The binder covered a mostly helical surface of the Pantoea biofilm development protein YmgB/AriR, where leucines, methionines and valines lay among acidic side chains. It was an 89-residue minibinder that met this surface with its first and third helices. All structures and outcomes here were computed, and none was tested experimentally.

Target sequence: MDDEALSDAIAACRLLFGQAVMEIVTEDKPVTREAISEKIHQMFTDINPEAEPVMTLAISLLSRRTD

Starting binder: SLRIMYKILKLIYKQQKRVVKQHIDDEEIEKDLDQAEKKLEEIKEALENPDVPDEVIRELLRELIDLLEKIDRKIWKILMKQKKEEQNQ

Modelled complex:
């Protein structure tokens, strides 16, 4: 049960990051952690303010791996 | 939660639709996006109906995930082809 919910969440998160990268590429910009974070923030702010906590989690994950 | 997952997938769908509208002219992808929109409405209605079991909603969400992954692959294939052609000009 928790494993299936986690798998679904990972799939959705992967699609979210993929979409952010896709937009950066279509804008001919370098793909960097900062650009991805900004795009994810823009996506949530422009489309669905209620999902802002999920956006915050995604950005936090990007910030933890490397500085 | 199922409702949070629905909101995330709806966001992804809206973003894919924007990219397609701005950068891609492909009828097959447009049909896939129409299917995703219908699935989103089906899930929304199921979430609002207390008689629909959670496992039914989870299956609908997985079907939507699969459809969005298919659309993602198609968009990337076309975008990578477009970028290659731009570099060759």
């Amino acid at each position: 049960m928790d494993d299936e919910a986690l798998s679904d969440a990972i799939a959705a998160c992967r699609l979210l990051f993929g979409q952010a990268v896709m937009e950066i590429v279509t804008e001919d910009k370098p793909v960097t952690r900062e650009a991805i974070s900004e795009k994810i923030h823009q996506m949530f702010t422009d489309i669905n303010p209620e999902a802002e906590p999920v956006m915050t989690l995604a950005i936090s994950l990007l910030s933890r791996r490397t500085d | 939660s199922l409702r949070i997952m629905y909101k995330i997938l709806k966001l992804i769908y809206k973003q894919q639709k924007r990219v397609v509208k701005q950068h891609i002219d492909d009828e097959e992808i447009e049909k896939d996006l129409d299917q995703a929109e219908k699935k989103l409405e089906e899930i929304k209605e199921a979430l609002e109906n207390p008689d629909v079991p959670d496992e039914v909603i989870r299956e609908l969400l997985r079907e939507l995930i699969d459809l969005l992954e298919k659309i993602d692959r198609k968009i990337w294939k076309i975008l990578m082809k477009q970028k290659k052609e731009e570099q060759n000009q």

Each mutant was built on and compared with the parent, the best design up to that point. Mutations were carried forward only when a mutant became the new parent.

## Mutant 1

With M5->L, the binder's predicted hold on the target was unchanged. On helix 1, methionine had packed against target D8 and A12, whereas leucine kept only D8. Binder I8 also lost target V54, but neither loss seemed to matter much.

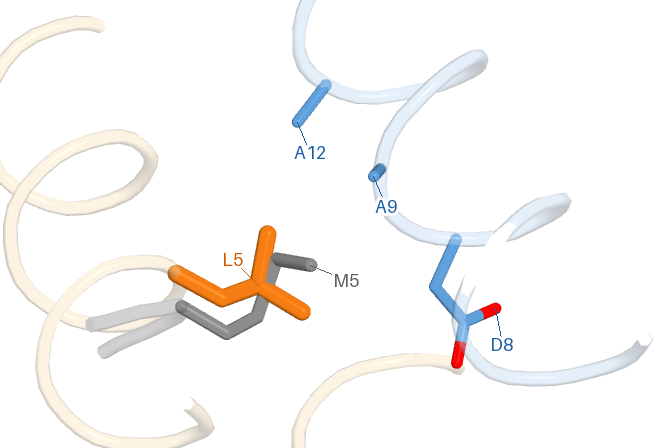
M5->L beside target D8, A9 and A12, with the old side chain gray, the new one orange and target residues blue. These views use one predicted model apiece and draw its polar contacts as dashes; some don't hold up in repeat predictions, and the text doesn't count them.

## Mutant 2

Carrying I12->S, E69->M and W76->V, the binder was predicted to underperform the parent. Binder I12 had packed on target L15 and L16, binder E69 had paired with target R14, and binder W76 had covered target V21, M22 and V25. The mutant could not be placed reliably, and any of these changes might have been responsible.

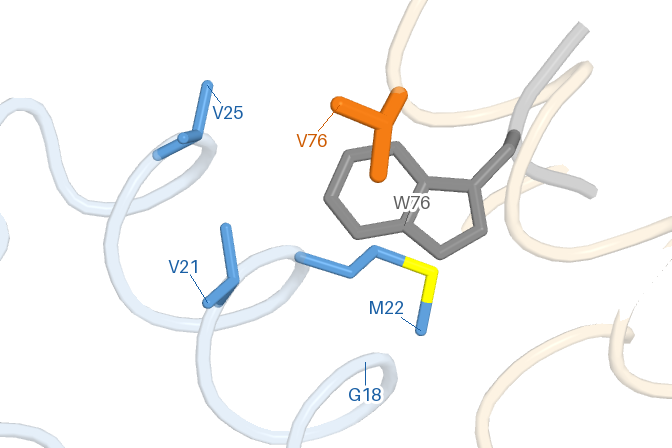
W76->V with target G18, V21, M22 and V25.

## Mutant 3

Set against the parent, the K7->Y, I8->V and V19->I mutant had superior predicted binding and became the new parent. Tyrosine gave up lysine's salt bridge to target E50 and only brushed target I47, E50 and A51. Binder positions 8 and 19 still packed on target V54 and M22, respectively. The contacts neither explained the gain nor singled out one mutation.

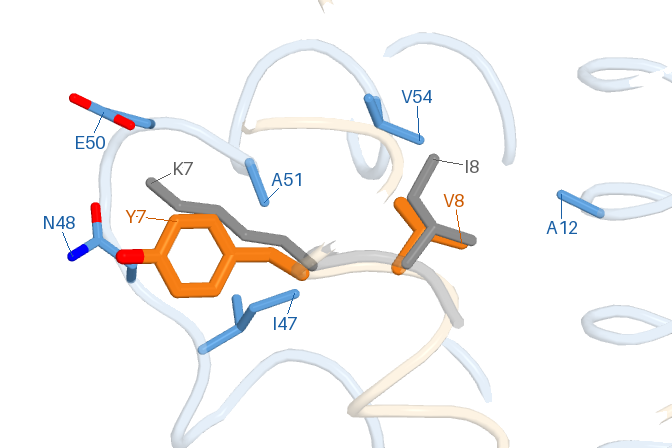
I8->V and K7->Y near target I47, N48, E50 and V54.

## Mutant 4

The combination of I12->M, I65->A and K83->E came out far behind the parent in prediction, with no dependable bound structure. The isoleucines had packed on target A12, L15 and L16 (binder position 12) and on target D8 (position 65). Binder K83 had paired with target D28, which might repel a glutamate, but the three effects could not be separated.

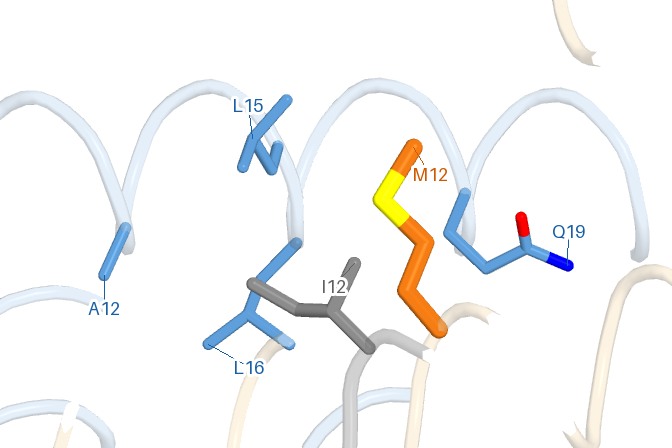
I12->M with target A12, L15, L16 and Q19.

## Mutant 5

With H23->S present, the binder's modelled hold loosened greatly, and its position on the target became uncertain. The histidine ring on helix 1 had rested on target T26. Serine was probably too short to replace that packing.

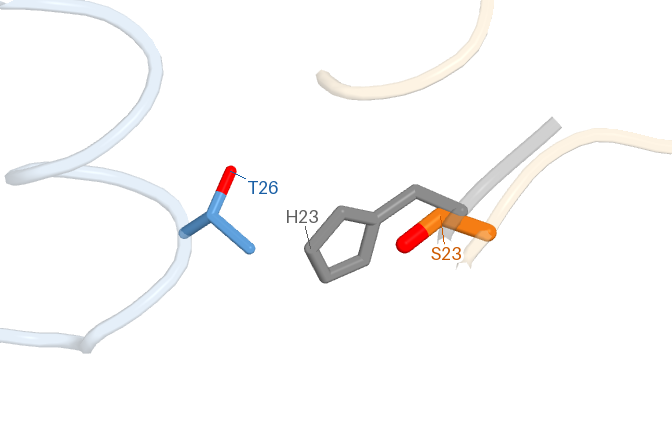
H23->S beside target T26.

## Mutant 6

I65->N was predicted to be a strongly affinity-reducing mutation. Isoleucine on helix 3 had packed against target D8, and no trustworthy complex emerged with asparagine. Its compact amide may have offered too little packing surface.

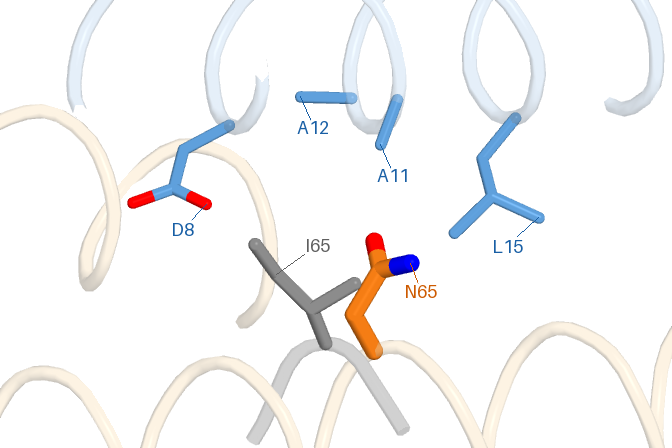
I65->N with target D8, A11, A12 and L15.

## Mutant 7

In the L11->M, R58->I and E69->Y mutant, the computed hold on the target was weaker. Methionine kept leucine's contacts with target M43, F44 and I47, and binder position 58 still only grazed the target. Tyrosine traded glutamate's salt bridge with target R14 for packing and a backbone hydrogen bond at target A11, possibly a poor exchange.

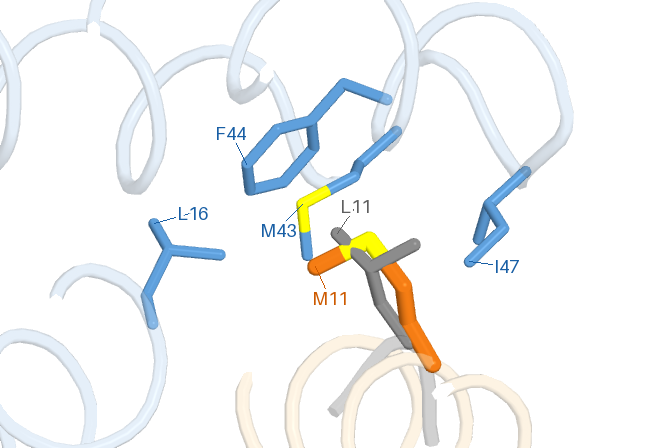
L11->M with target L16, M43, F44 and I47.

## Mutant 8

With L11->M alone, the binder was predicted to perform like the parent. Methionine retained target M43, F44 and I47 and also reached L16, so this hydrophobic patch appeared to accept either side chain. That pointed to R58->I, E69->Y or the combination as the cause of the previous loss.

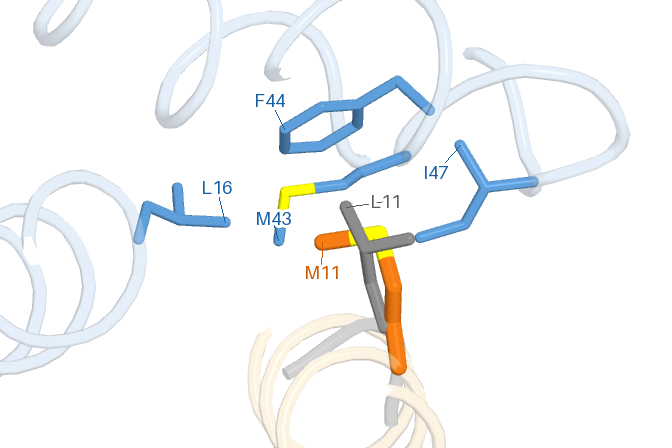
L11->M as a single mutation, among target L16, M43, F44 and I47.

## Mutant 9

Compared with the parent, I4->A had far superior predicted binding and took its place. Isoleucine had only skimmed target E50 and V54, whereas alanine packed on E50. Binder R3 also reached target E50, and binder V8 gained target L16 and F44. Removing bulk probably let the start of helix 1 settle closer.

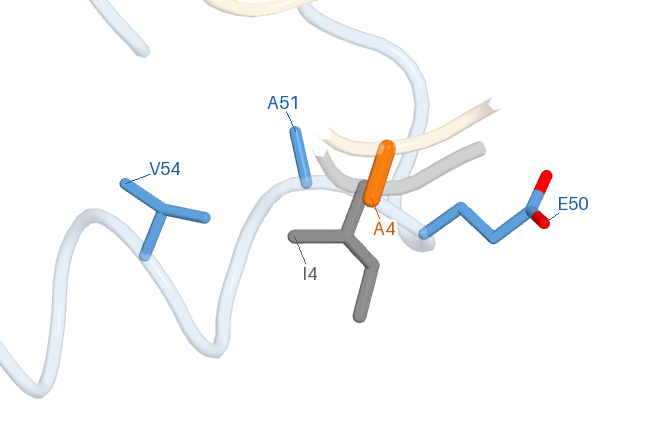
I4->A with target E50, A51 and V54.

## Mutant 10

I65->H came out level with the parent in prediction. Histidine left target D8, packed on target A11 and L15, and hydrogen-bonded to the A11 backbone. Binder L68 lost target L15, and binder E69 lost its salt bridge. Polarity was thus tolerable here, perhaps because the ring supplied packing that asparagine could not.

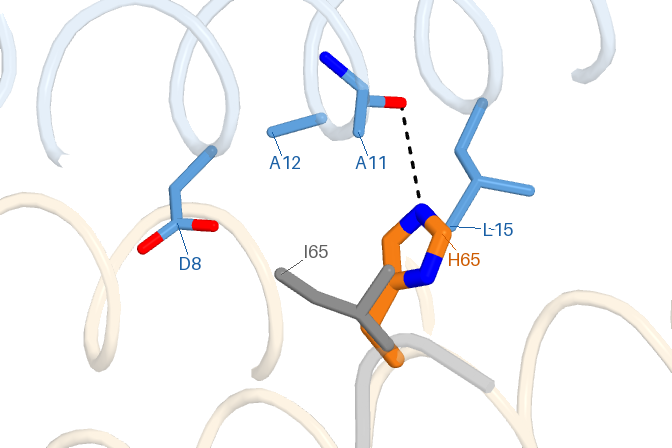
I65->H with target D8, A11, A12 and L15.

## Mutant 11

With D72->Q in place, the predicted hold tightened, and this mutant became the parent. Aspartate on helix 3 had simply packed on target L15. Glutamine hydrogen-bonded to that residue's backbone and packed on target G18 and M22. Its extra length and neutral amide, which can donate a hydrogen bond, probably suited this largely nonpolar spot.

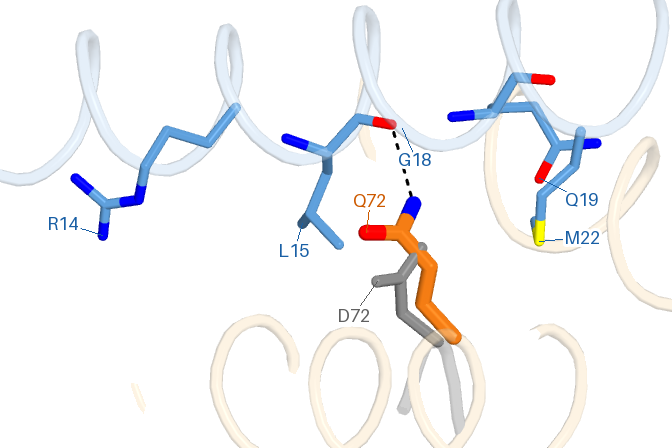
D72->Q with target L15, G18 and M22.

## Mutant 12

H23->Y was an affinity-neutral mutation in the model. Tyrosine packed on target T26 as histidine had, although binder Q15 lost target M43. Taken with the serine mutant, this suggested that the position needed a side chain large enough to reach the threonine.

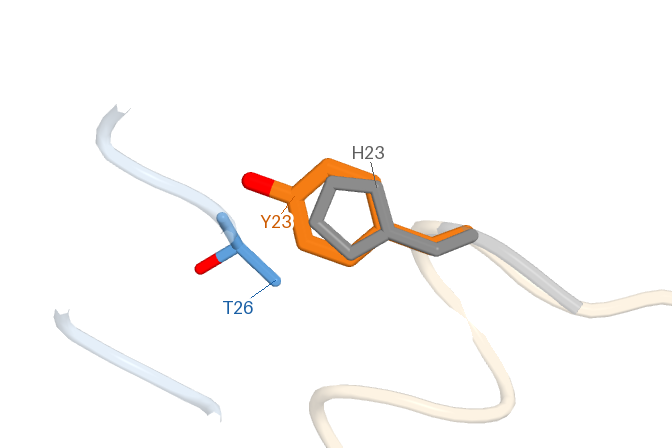
H23->Y beside target T26.

## Mutant 13

In the E27->K mutant, the expected hold on the target stayed the same. Neither side chain at this helix 2 position made a lasting contact with the target, which probably explained why reversing the charge mattered so little.

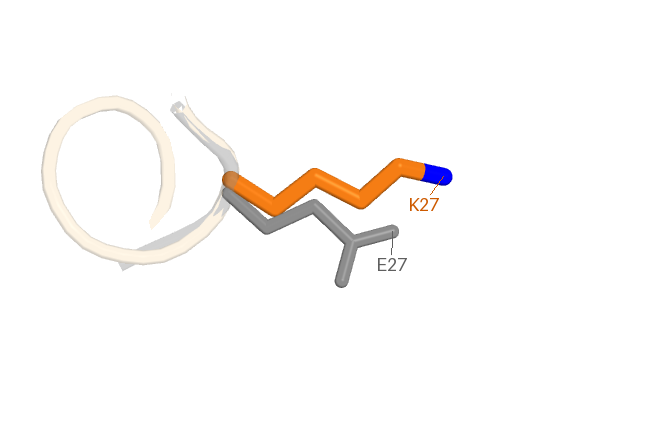
E27->K, with no target residue near enough to be drawn.

## Mutant 14

Given R18->A, I19->F and L68->H, the binder was predicted to perform much like the parent. Alanine lost arginine's salt bridge to target E23. Phenylalanine added target T26 to isoleucine's contacts with target M22 and E23, and histidine stayed on target L15. Gains and losses may have cancelled.

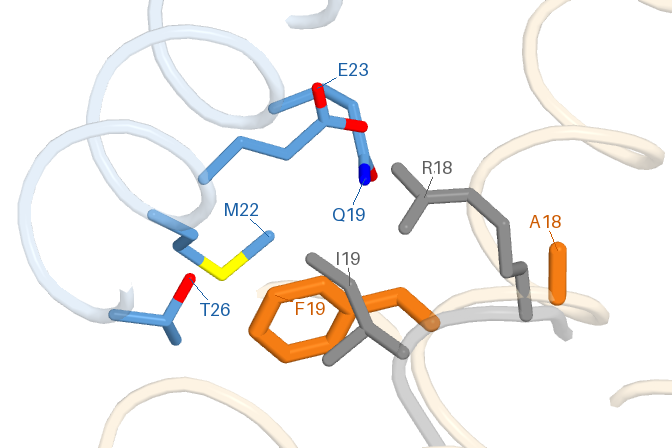
I19->F and R18->A with target Q19, M22, E23 and T26.

## Mutant 15

The computed binding of W76->F was indistinguishable from the parent's. Tryptophan on helix 3 had spanned target V21, M22 and V25. Phenylalanine kept only M22, while binder M80 picked up target V25. A smaller ring seemed sufficient, perhaps helped by that neighbor.

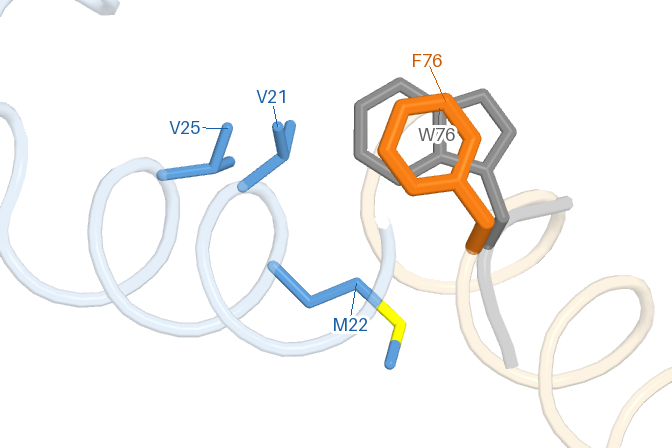
W76->F with target V21, M22 and V25.

## Mutant 16

Y7->F was expected to finish level with the parent. By this stage, tyrosine packed on target loop residues I47 and N48 and hydrogen-bonded to N48. Phenylalanine lost that bond, kept the packing and added target E50, so the hydroxyl appeared dispensable.

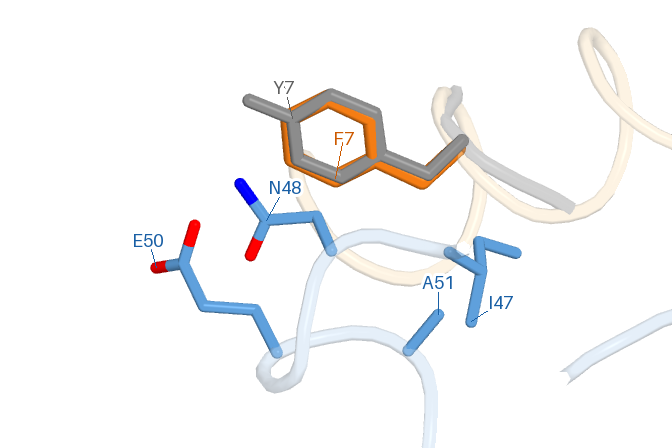
Y7->F with target I47, N48, E50 and A51.

## Mutant 17

With A4->L, L11->F and I19->V together, the predicted hold loosened sharply. Alanine had lightly touched target E50, A51 and V54, and leucine packed on V54. Phenylalanine lost target I47, and valine lost the packing on target M22. Binder S1 and R3 both let go of target E50. Added bulk may have displaced helix 1, though no mutation was isolated.

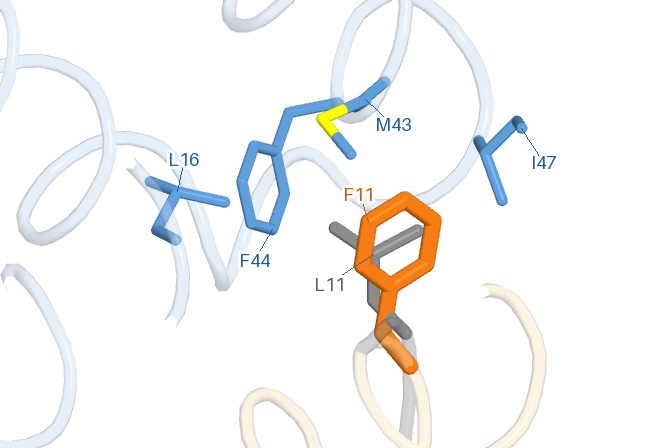
L11->F with target L16, M43, F44 and I47.

## Mutant 18

A4->E was a strongly affinity-reducing mutation in the model. Glutamate packed on target P53 instead of lying near target E50, A51 and V54. Binder S1 lost its hydrogen bond to target E50, and binder V8 lost target L16. As with isoleucine and leucine, size was a likely problem, and repulsion from target E50 may have added to it.

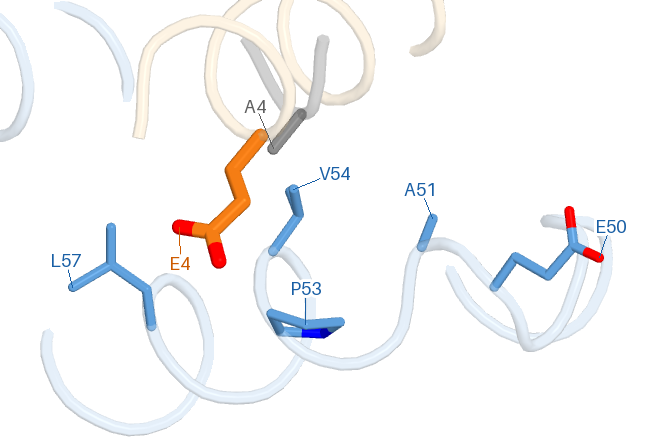
A4->E with target E50, A51, P53, V54 and L57.

## Mutant 19

In the L79->I mutant, the predicted hold on the target was essentially unchanged. Leucine on helix 3 had packed on target M22 and T26, while isoleucine kept only T26. Other binder residues also covered target M22, which may have made the loss tolerable.

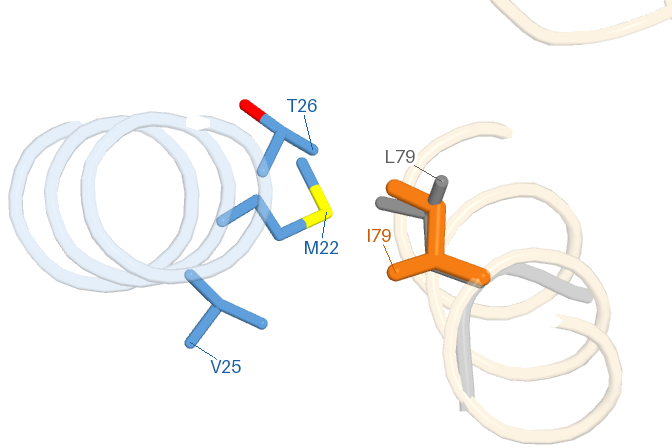
L79->I with target M22, V25 and T26.

## What the predictions favored

The best design was mutant 11, which carried I4->A, K7->Y, I8->V, V19->I and D72->Q and was predicted to bind far better than the starting binder.

Final binder: SLRAMYYVLKLIYKQQKRIVKQHIDDEEIEKDLDQAEKKLEEIKEALENPDVPDEVIRELLRELIDLLEKIQRKIWKILMKQKKEEQNQ

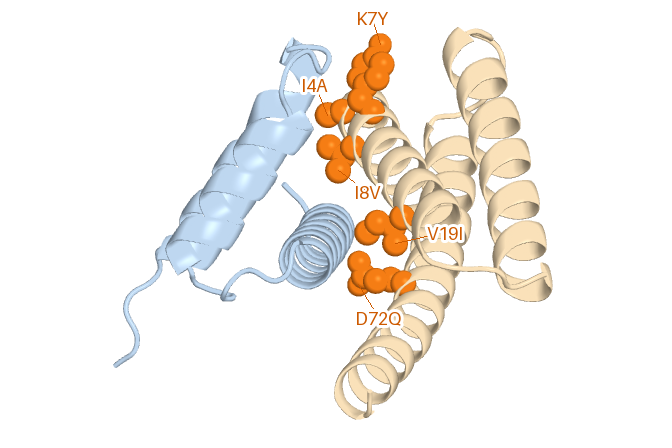
The whole final complex, with the target pale blue, the binder pale orange and side chains that differ from the start as orange spheres.

On binder helix 1, the predictions favored alanine at position 4 near target E50, and a ring at 23 to reach target T26. Between them, hydrophobic side chains carried the interface: an aromatic at 7 on target I47, valine at 8 and leucine or methionine at 11 around target F44, and isoleucines at 12 and 19 on target L15, L16 and M22.

On helix 3, they favored isoleucine or histidine at 65, glutamine at 72 for the backbone of target L15, an aromatic at 76 over target M22, and leucine or isoleucine at 79. Binder R62, E69 and K83 complemented target E4 and D8, R14, and D28, respectively, although none was mutated alone.

The clearest things to avoid were bulky or acidic side chains at binder position 4, serine at 23 and asparagine at 65. Replacing binder I12 also looked risky, but was tried only alongside other mutations.